# Nanobody recognition of a tail fiber assembly protein

Target, tail fiber assembly protein: MKNYIFCDQNDKYSPAVLNSFYRVADKADYEKAGTWPDKFVEVTDDEFAEFTGTAPVGKVLVSAAGKPEWIDIPAPTHDVLVSLAEQNRQSLIDSATRSISIIQLKLQAGRNLTDSEKQQLNVTLDYIDALDAIDAASAPDINWPTPPVV

Starting nanobody, numbered sequentially rather than by an antibody scheme: QVQLVESGGGLVQAGGSLRLSCTASGRTLVILAAAWFRQAPGKERDRVSAIVTYLGLTWYHDSVKGRFTISRDNAKNTVYLQMNSLKPEDTAVYYCAAPLLNLSTGKLTPDYWGQGTQVTVSS

Co-folded model of the target and the binder:
Amino acid sequence: MKNYIFCDQNDKYSPAVLNSFYRVADKADYEKAGTWPDKFVEVTDDEFAEFTGTAPVGKVLVSAAGKPEWIDIPAPTHDVLVSLAEQNRQSLIDSATRSISIIQLKLQAGRNLTDSEKQQLNVTLDYIDALDAIDAASAPDINWPTPPVV
Amino acid sequence: QVQLVESGGGLVQAGGSLRLSCTASGRTLVILAAAWFRQAPGKERDRVSAIVTYLGLTWYHDSVKGRFTISRDNAKNTVYLQMNSLKPEDTAVYYCAAPLLNLSTGKLTPDYWGQGTQVTVSS
């Protein structure tokens, strides 16, 4: 007798719940809620413990023919790497821009910057310029500039 | 030094909601896959939810299905756990674990773990 089931896609939820496990002992509660899956496979206690515990390094849980399985996380395609590099570039630019926002406010208010603030401004702008020059299409072969020391 | 930092924990009444965040601190390391775990006092650490963002794959422990939602904000290199309809049984320290994609090599690192964030759900 198996104590658990696995369901690859439970459409009783909106949005659907993927790759989920249920205790057979709790079936009545799920039926009362209207969320017991229509399609499932029974799994052993060992399988339940394996797939609900810590994932093996570099693995992700998927459904294979309705059963739980650990697979290697697929390597991102080149298009995915380019998109992620572009997102990272913009995120670094945004973060660097925010780091000098008080300096920008001082300049807008007509205040003088200290020598330290002038240095911070210049090194941060150089960093942003280096980020702007990155060609994301070269991913992953990108030399990411080092952020300014704070 | 690369860190995963959890935030968003706290004290909430039963039936309430919290959103946990997990952010990677590496400038060229991005979260593509992550899992949330929780550990209540005297209990083993349990896997609560997991996501592989670029495959559209999510997973939920049976005790949280329909109440918790895992998601990723690409712009912030952050994974969220939206926890709705919280119960006292959800009280635990919540941990984020993730391998990171190295944007300079195209390869995944070993798993990093955060320090944890306390969630307490009162009656």

All structures and binding outcomes here were computed, and none was measured in an assay.

## 1. Positions 55 and 108

With glutamate in place of Leu55 and phenylalanine in place of Leu108, the nanobody was predicted to bind better. Leu108 in CDR3 had only grazed target Ile73, whereas the ring lay against both Ile73 and Pro76, plausibly burying more nonpolar surface. Glu55 in CDR2 kept the contact with target Pro74. This mutant became the parent sequence.

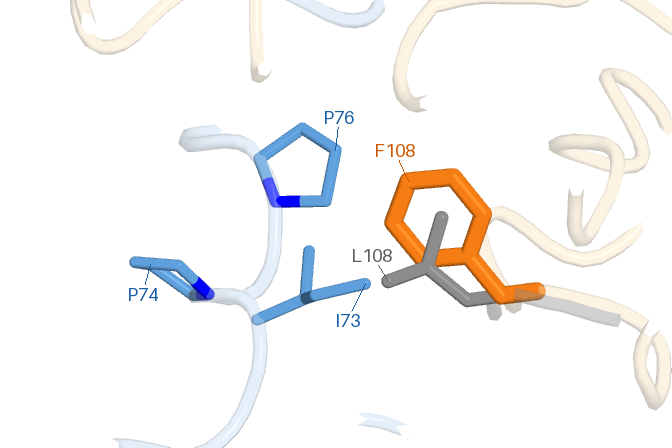
Phenylalanine in place of Leu108 near target Ile73, Pro74 and Pro76, with the old side chain gray, the new one orange and target residues blue. Dashes in these pictures mark polar contacts in a single prediction; the text goes by what most predictions agree on, which may be fewer bonds.

## 2. Positions 28, 57 and 99

Glycine in place of Thr28, tyrosine in place of Leu57 and leucine in place of Pro99 were together predicted to be very harmful. The old residues had met target Trp144, Val62 and, faintly, Ile73, respectively. No reliable complex emerged to show which change mattered.

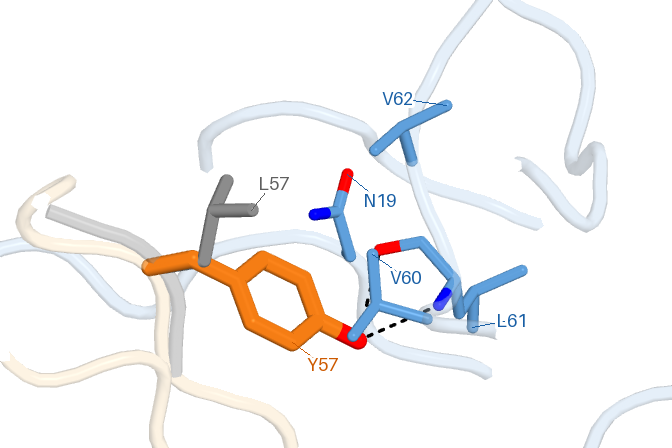
Tyrosine in place of Leu57, beside target Val60, Leu61 and Val62.

## 3. Positions 32, 56 and 57

A mutant with glycine in place of Leu32, aspartate in place of Gly56 and tyrosine in place of Leu57 was predicted to bind better. Tyr57 in CDR2 traded target Val62 for Val60 and Leu61, and hydrogen-bonded to the Leu61 backbone. That pairing of nonpolar and polar contact suits an exposed strand and may explain the gain. Neither Gly32 nor Asp56 touched the target steadily. All three changes entered the parent sequence.

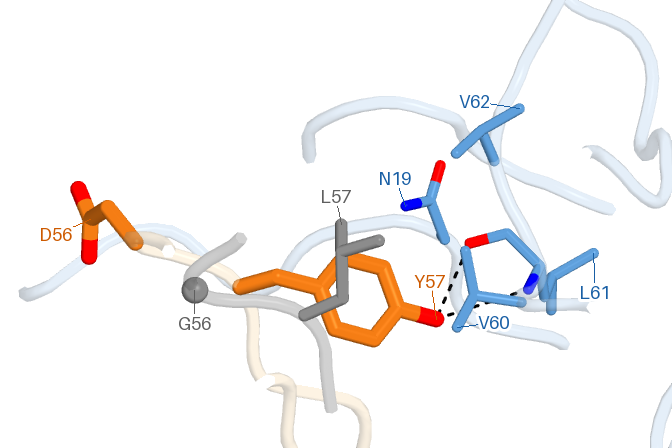
Tyrosine in place of Leu57 and aspartate in place of Gly56, with target Asn19, Val60 and Leu61.

## 4. Positions 57 and 104

Glutamate in place of Tyr57, with valine in place of Ser104, was predicted to be harmful. Glu57 left target Val60 and Leu61, a poor setting for a charge, and the nanobody's Trp59 lost its hydrogen bond to target Asn19. Position 104 remained peripheral.

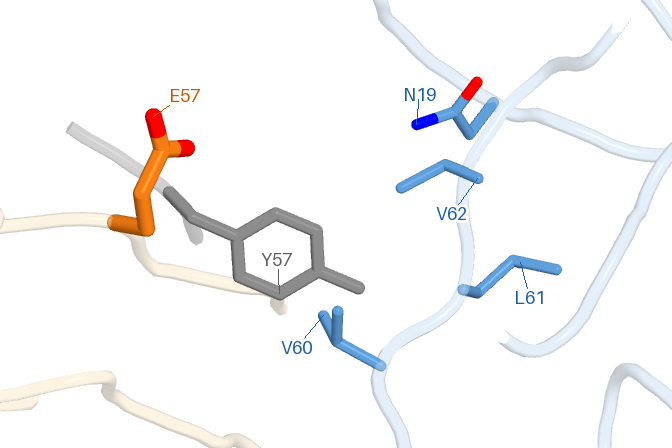
Glutamate in place of Tyr57, near target Asn19, Val60 and Leu61.

## 5. Positions 27, 106 and 110

With leucine in place of Arg27, leucine in place of Gly106 and valine in place of Pro110, the mutant was predicted to bind far worse. Arg27 in CDR1 had hydrogen-bonded to target Asn88, Trp144 and Pro145 and lain against Leu92 and Pro147; leucine kept only Pro147. Leu106 reached target Leu81 and Pro140, but the nanobody's Leu101 and Leu103 each lost a contact. Val110 made little contact.

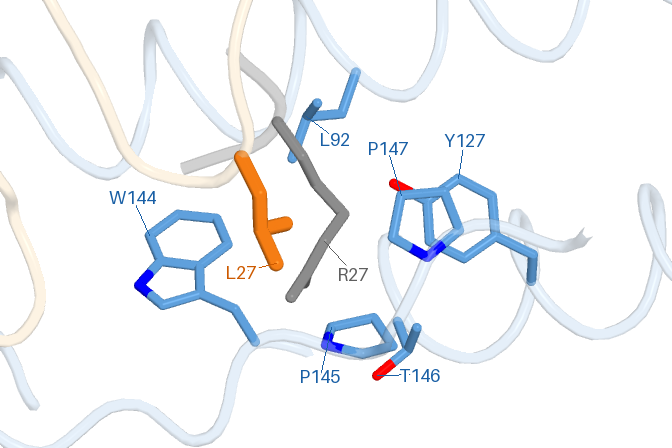
Leucine in place of Arg27, among target Leu92, Trp144, Pro145 and Pro147.

## 6. Positions 33, 55 and 57

Aspartate in place of Ala33, leucine in place of Glu55 and leucine in place of Tyr57 were predicted to be very harmful. No dependable pose was found. Placing a charge where Ala33 had met target Ile73, and removing the hydrogen-bonding tyrosine, could both have contributed.

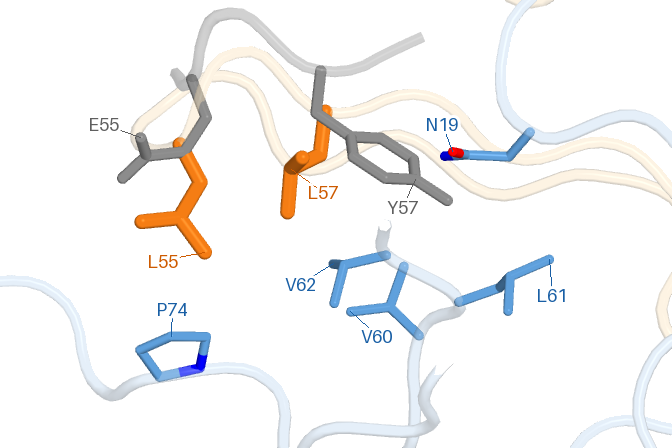
Leucine in place of Tyr57 and of Glu55, with target Val60, Leu61 and Pro74.

## 7. Positions 28, 32 and 57

Given asparagine in place of Thr28, serine in place of Gly32 and leucine in place of Tyr57, the nanobody was predicted to bind worse. Asn28 added a hydrogen bond to target Asn88, and Ser32 made no lasting contact. Leu57 returned to target Val62, giving up Val60 and Leu61, which again suggested that the tyrosine mattered.

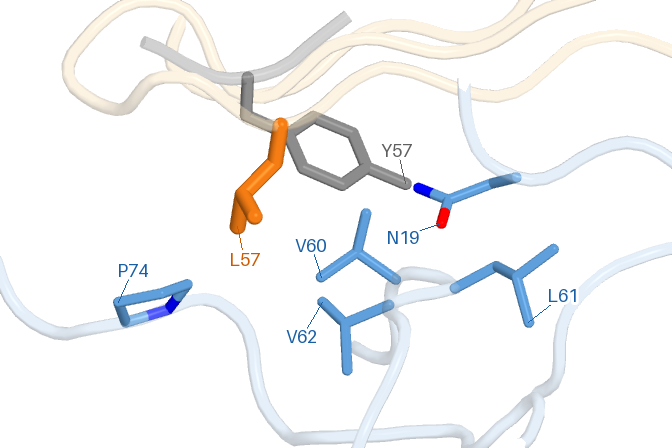
Leucine in place of Tyr57, beside target Val60, Leu61 and Val62.

## 8. Positions 54 and 101

The mutant carrying alanine in place of Tyr54 and glutamate in place of Leu101 was predicted to bind far worse. Tyr54 in CDR2 had hydrogen-bonded to the backbone of target Pro74 and covered Pro76 and Val80, while Leu101 in CDR3 also met Pro76. No credible pose remained, perhaps because this nonpolar patch lost a ring and faced a charge.

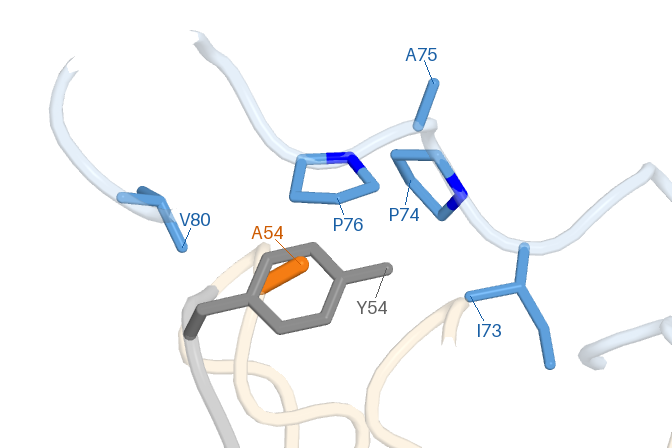
Alanine in place of Tyr54, near target Pro74, Pro76 and Val80.

## 9. Positions 55, 103 and 104

Leucine in place of Glu55, lysine in place of Leu103 and valine in place of Ser104 were predicted to be very harmful. Leu103 had nestled against target Leu84, Asn88 and Trp144, a largely nonpolar site probably unsuited to lysine, which found no steady partner. The nanobody adopted a different pose, with Leu55 on target Ile73 and Pro74 and Val104 brushing Pro76.

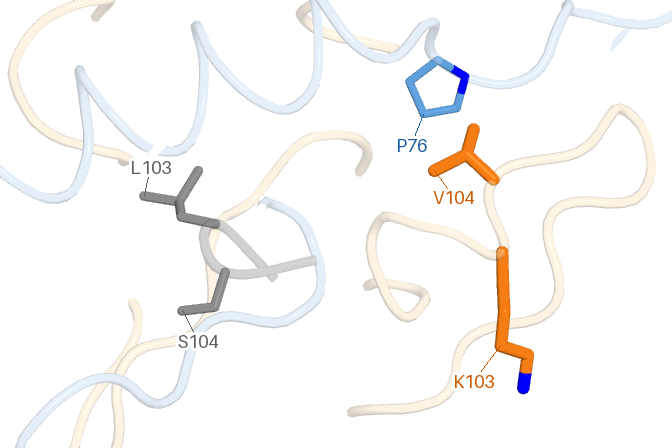
Lysine in place of Leu103 and valine in place of Ser104, with target Pro76.

## 10. Positions 54, 57 and 101

With glycine in place of Tyr54, methionine in place of Tyr57 and alanine in place of Leu101, the nanobody was predicted to bind far worse. It could not be placed confidently. Both hydrogen bonds from these tyrosines to the target backbone were forfeited, along with much of the bulk covering target Pro76.

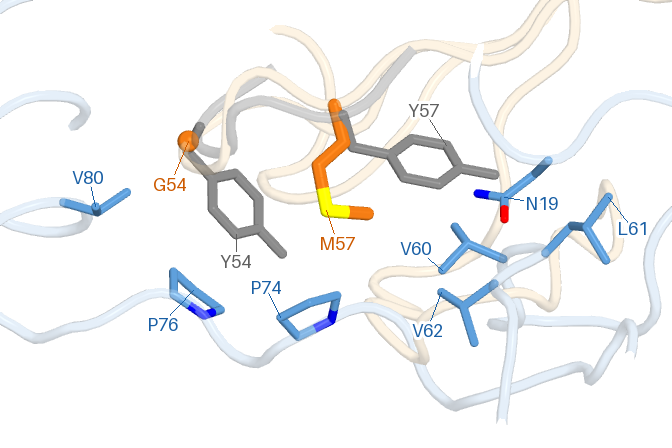
Glycine in place of Tyr54 and methionine in place of Tyr57, near target Leu61, Pro74 and Pro76.

## 11. Positions 52, 54 and 104

Tryptophan in place of each of Val52, Tyr54 and Ser104 was predicted to be very harmful. No trustworthy complex formed. Val52 already touched target Ile73, so larger rings may have crowded that region, and tryptophan lacks the hydroxyl of Tyr54.

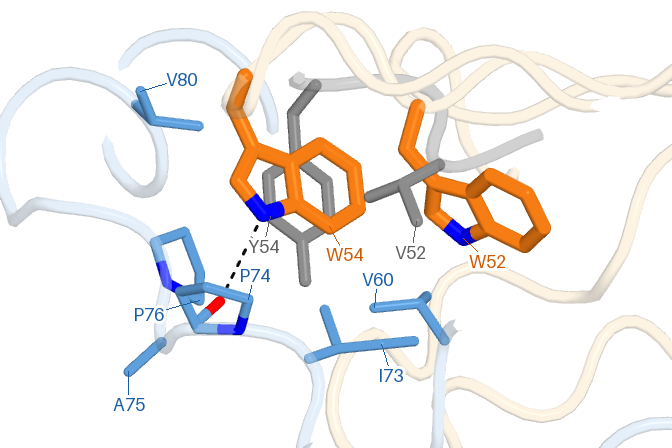
Tryptophan in place of Tyr54 and of Val52, beside target Ile73, Pro74 and Pro76.

## 12. Positions 28 and 106

A mutant with glycine in place of Thr28 and tryptophan in place of Gly106 was predicted to bind worse. Gly28 gave up target Trp144. Trp106 gained target Leu81, Ala139 and Pro140, but the nanobody's Leu101 and Leu103 lost contacts, just as with leucine at 106. Bulk there may displace these neighbors.

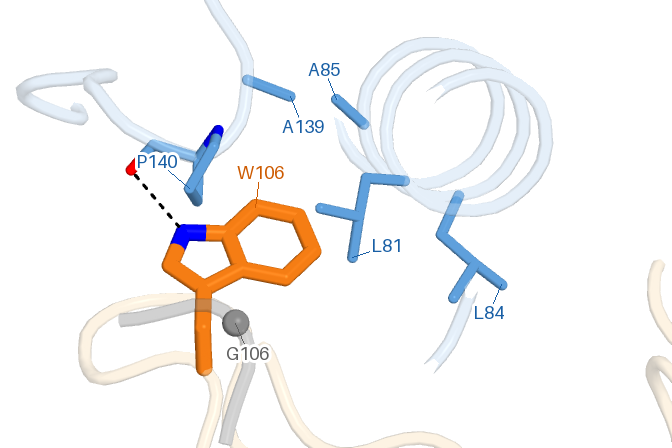
Tryptophan in place of Gly106, among target Leu81, Ala139 and Pro140.

## 13. Positions 99, 101 and 104

Leucine in place of Pro99, phenylalanine in place of Leu101 and aspartate in place of Ser104 were predicted to be very harmful. Leu99 met target Ile73, Phe101 added Leu81 and Asp104 stayed marginal, while the nanobody's Ala33, Phe37 and Arg47 lost contacts. These shifts did not readily explain so large a decline.

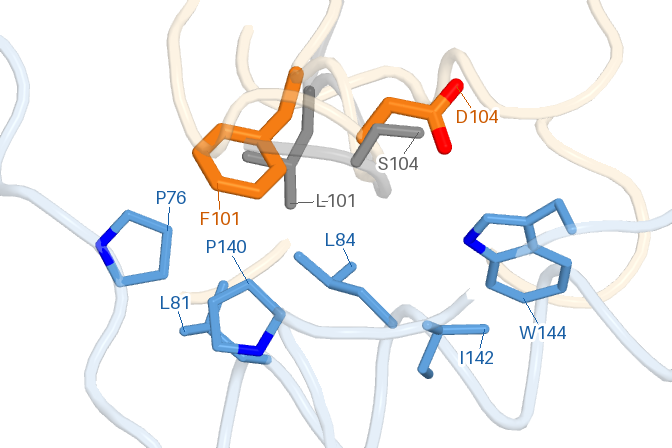
Phenylalanine in place of Leu101 and aspartate in place of Ser104, with target Pro76, Leu81 and Trp144.

## 14. Positions 28 and 55

Tyrosine in place of both Thr28 and Glu55 was predicted to be harmless, though no real improvement. Tyr28 rested on target Trp144 as threonine had, and position 55 lost only a faint touch on target Pro74. The parent sequence was retained.

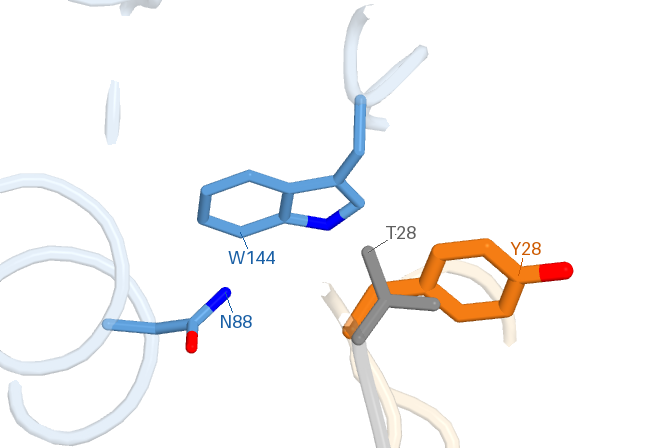
Tyrosine in place of Thr28, near target Asn88 and Trp144.

## 15. Positions 59 and 105

With leucine in place of Trp59 and tyrosine in place of Thr105, the mutant was predicted to bind far worse. No convincing pose survived. Trp59 had touched target Asn19, Thr52 and Leu61 and hydrogen-bonded to the Asn19 backbone, which a leucine side chain cannot do. Thr105 had merely skimmed target Pro140, making the lost tryptophan the likelier cause.

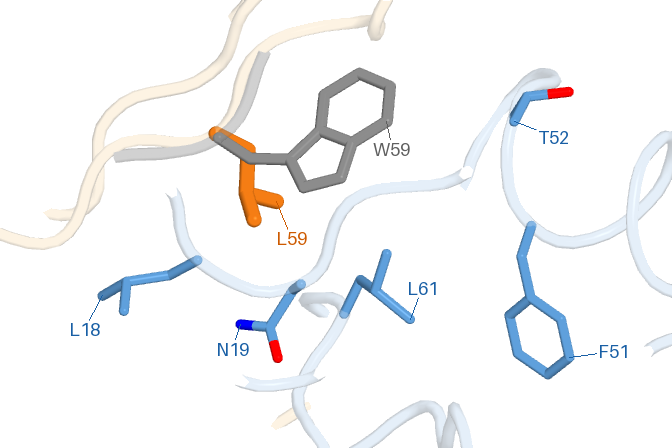
Leucine in place of Trp59, beside target Asn19, Thr52 and Leu61.

## 16. Positions 54 and 57

Aspartate in place of Tyr54 and asparagine in place of Tyr57 were predicted to be very harmful. Asp54 kept only target Val80, and Asn57 just brushed Leu18. Both backbone hydrogen bonds vanished, suggesting that short polar groups could not match the tyrosines' reach or surface.

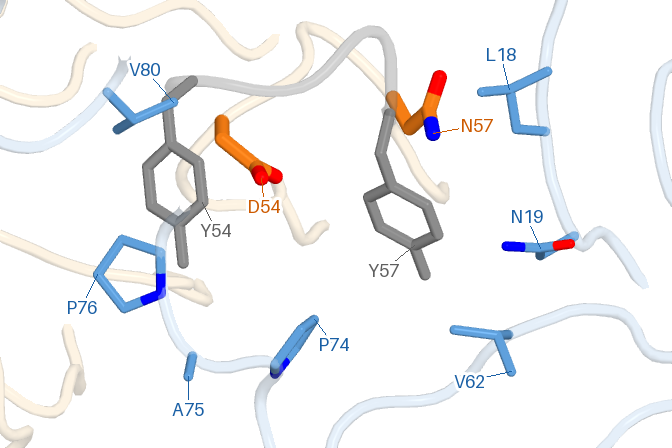
Aspartate in place of Tyr54 and asparagine in place of Tyr57, with target Leu18, Pro74 and Val80.

## 17. Positions 33, 52 and 99

The mutant bearing tyrosine in place of Ala33, isoleucine in place of Val52 and leucine in place of Pro99 was predicted to bind better. Tyr33 in CDR1 kept target Ile73 and added Val60, while Ile52 moved from Ile73 to Val60 and Pro74. Fuller coverage of this nonpolar patch apparently outweighed contacts lost by the nanobody's Phe37, Arg47 and Trp59. Leu99 hardly touched the target. This became the parent sequence.

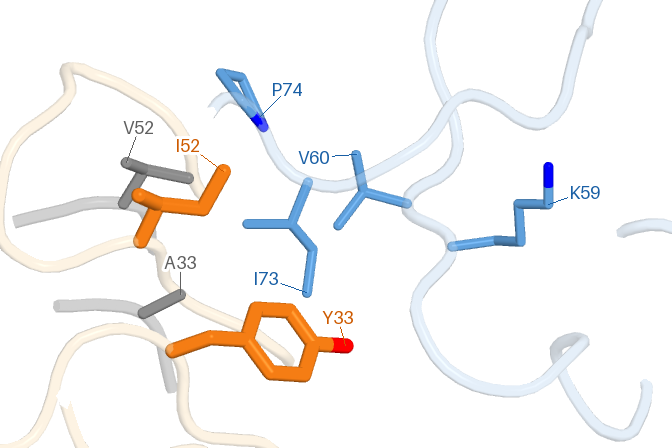
Tyrosine in place of Ala33 and isoleucine in place of Val52, near target Val60, Ile73 and Pro74.

## 18. Positions 27, 104 and 105

Tryptophan in place of Arg27, leucine in place of Ser104 and leucine in place of Thr105 were predicted to be harmful. Trp27 spread along target Trp144 to Pro147 but lost Leu92 and arginine's hydrogen bond to the Pro145 backbone. Leu104 reached target Trp144, and Leu105 stayed peripheral. The added nonpolar contact seemingly did not compensate.

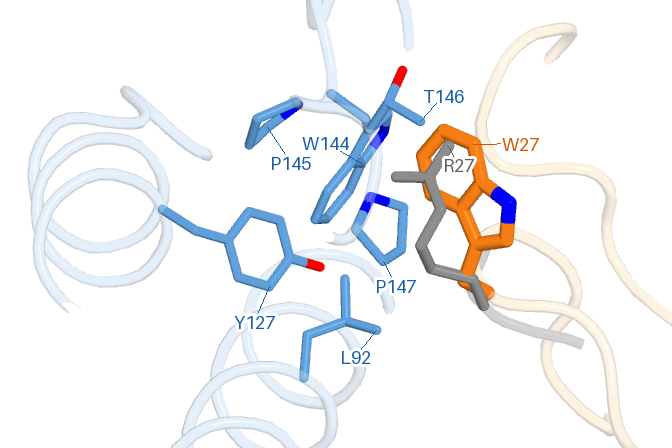
Tryptophan in place of Arg27, among target Leu92, Trp144, Pro145 and Pro147.

## What the predictions favored

Mutant 17 was the best overall, predicted to bind far better than the starting nanobody, with moderate confidence in its interface.

Final sequence: QVQLVESGGGLVQAGGSLRLSCTASGRTLVIGYAAWFRQAPGKERDRVSAIITYEDYTWYHDSVKGRFTISRDNAKNTVYLQMNSLKPEDTAVYYCAALLLNLSTGKFTPDYWGQGTQVTVSS

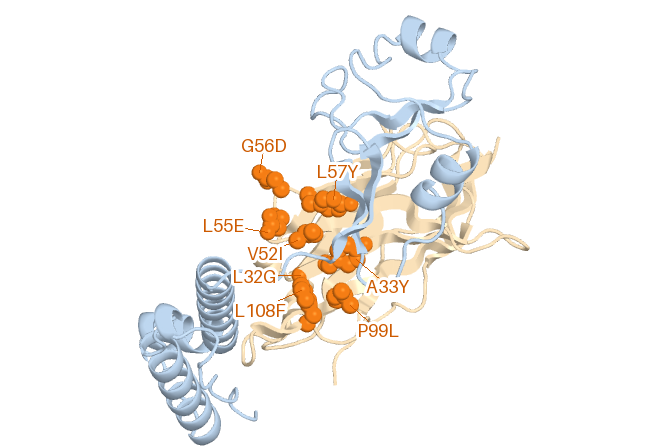
The final complex, with the target pale blue, the nanobody pale orange and side chains differing from the start as orange spheres.

Because changes came in groups, individual roles remained inferences. The predictions favored nanobody side chains able both to cover nonpolar surface and to hydrogen-bond to the target backbone: Tyr54 at Pro74, Tyr57 at Leu61, Trp59 at Asn19 and Arg27 at Pro145. Around them, the preferred arrangement set Tyr33, Ile52 and Phe108 on the target's Val60, Ile73 and Pro74 patch, Leu101 on target Pro76 and Leu81, and Leu103 on target Leu84 and Trp144.

Nanobody positions 28 and 55 tolerated tyrosine. The predictions disfavored mutants that replaced any of the four hydrogen-bonding residues, put charge at 33, 101 or 103, or added bulk at 104 to 106, even when the larger side chain made new contacts.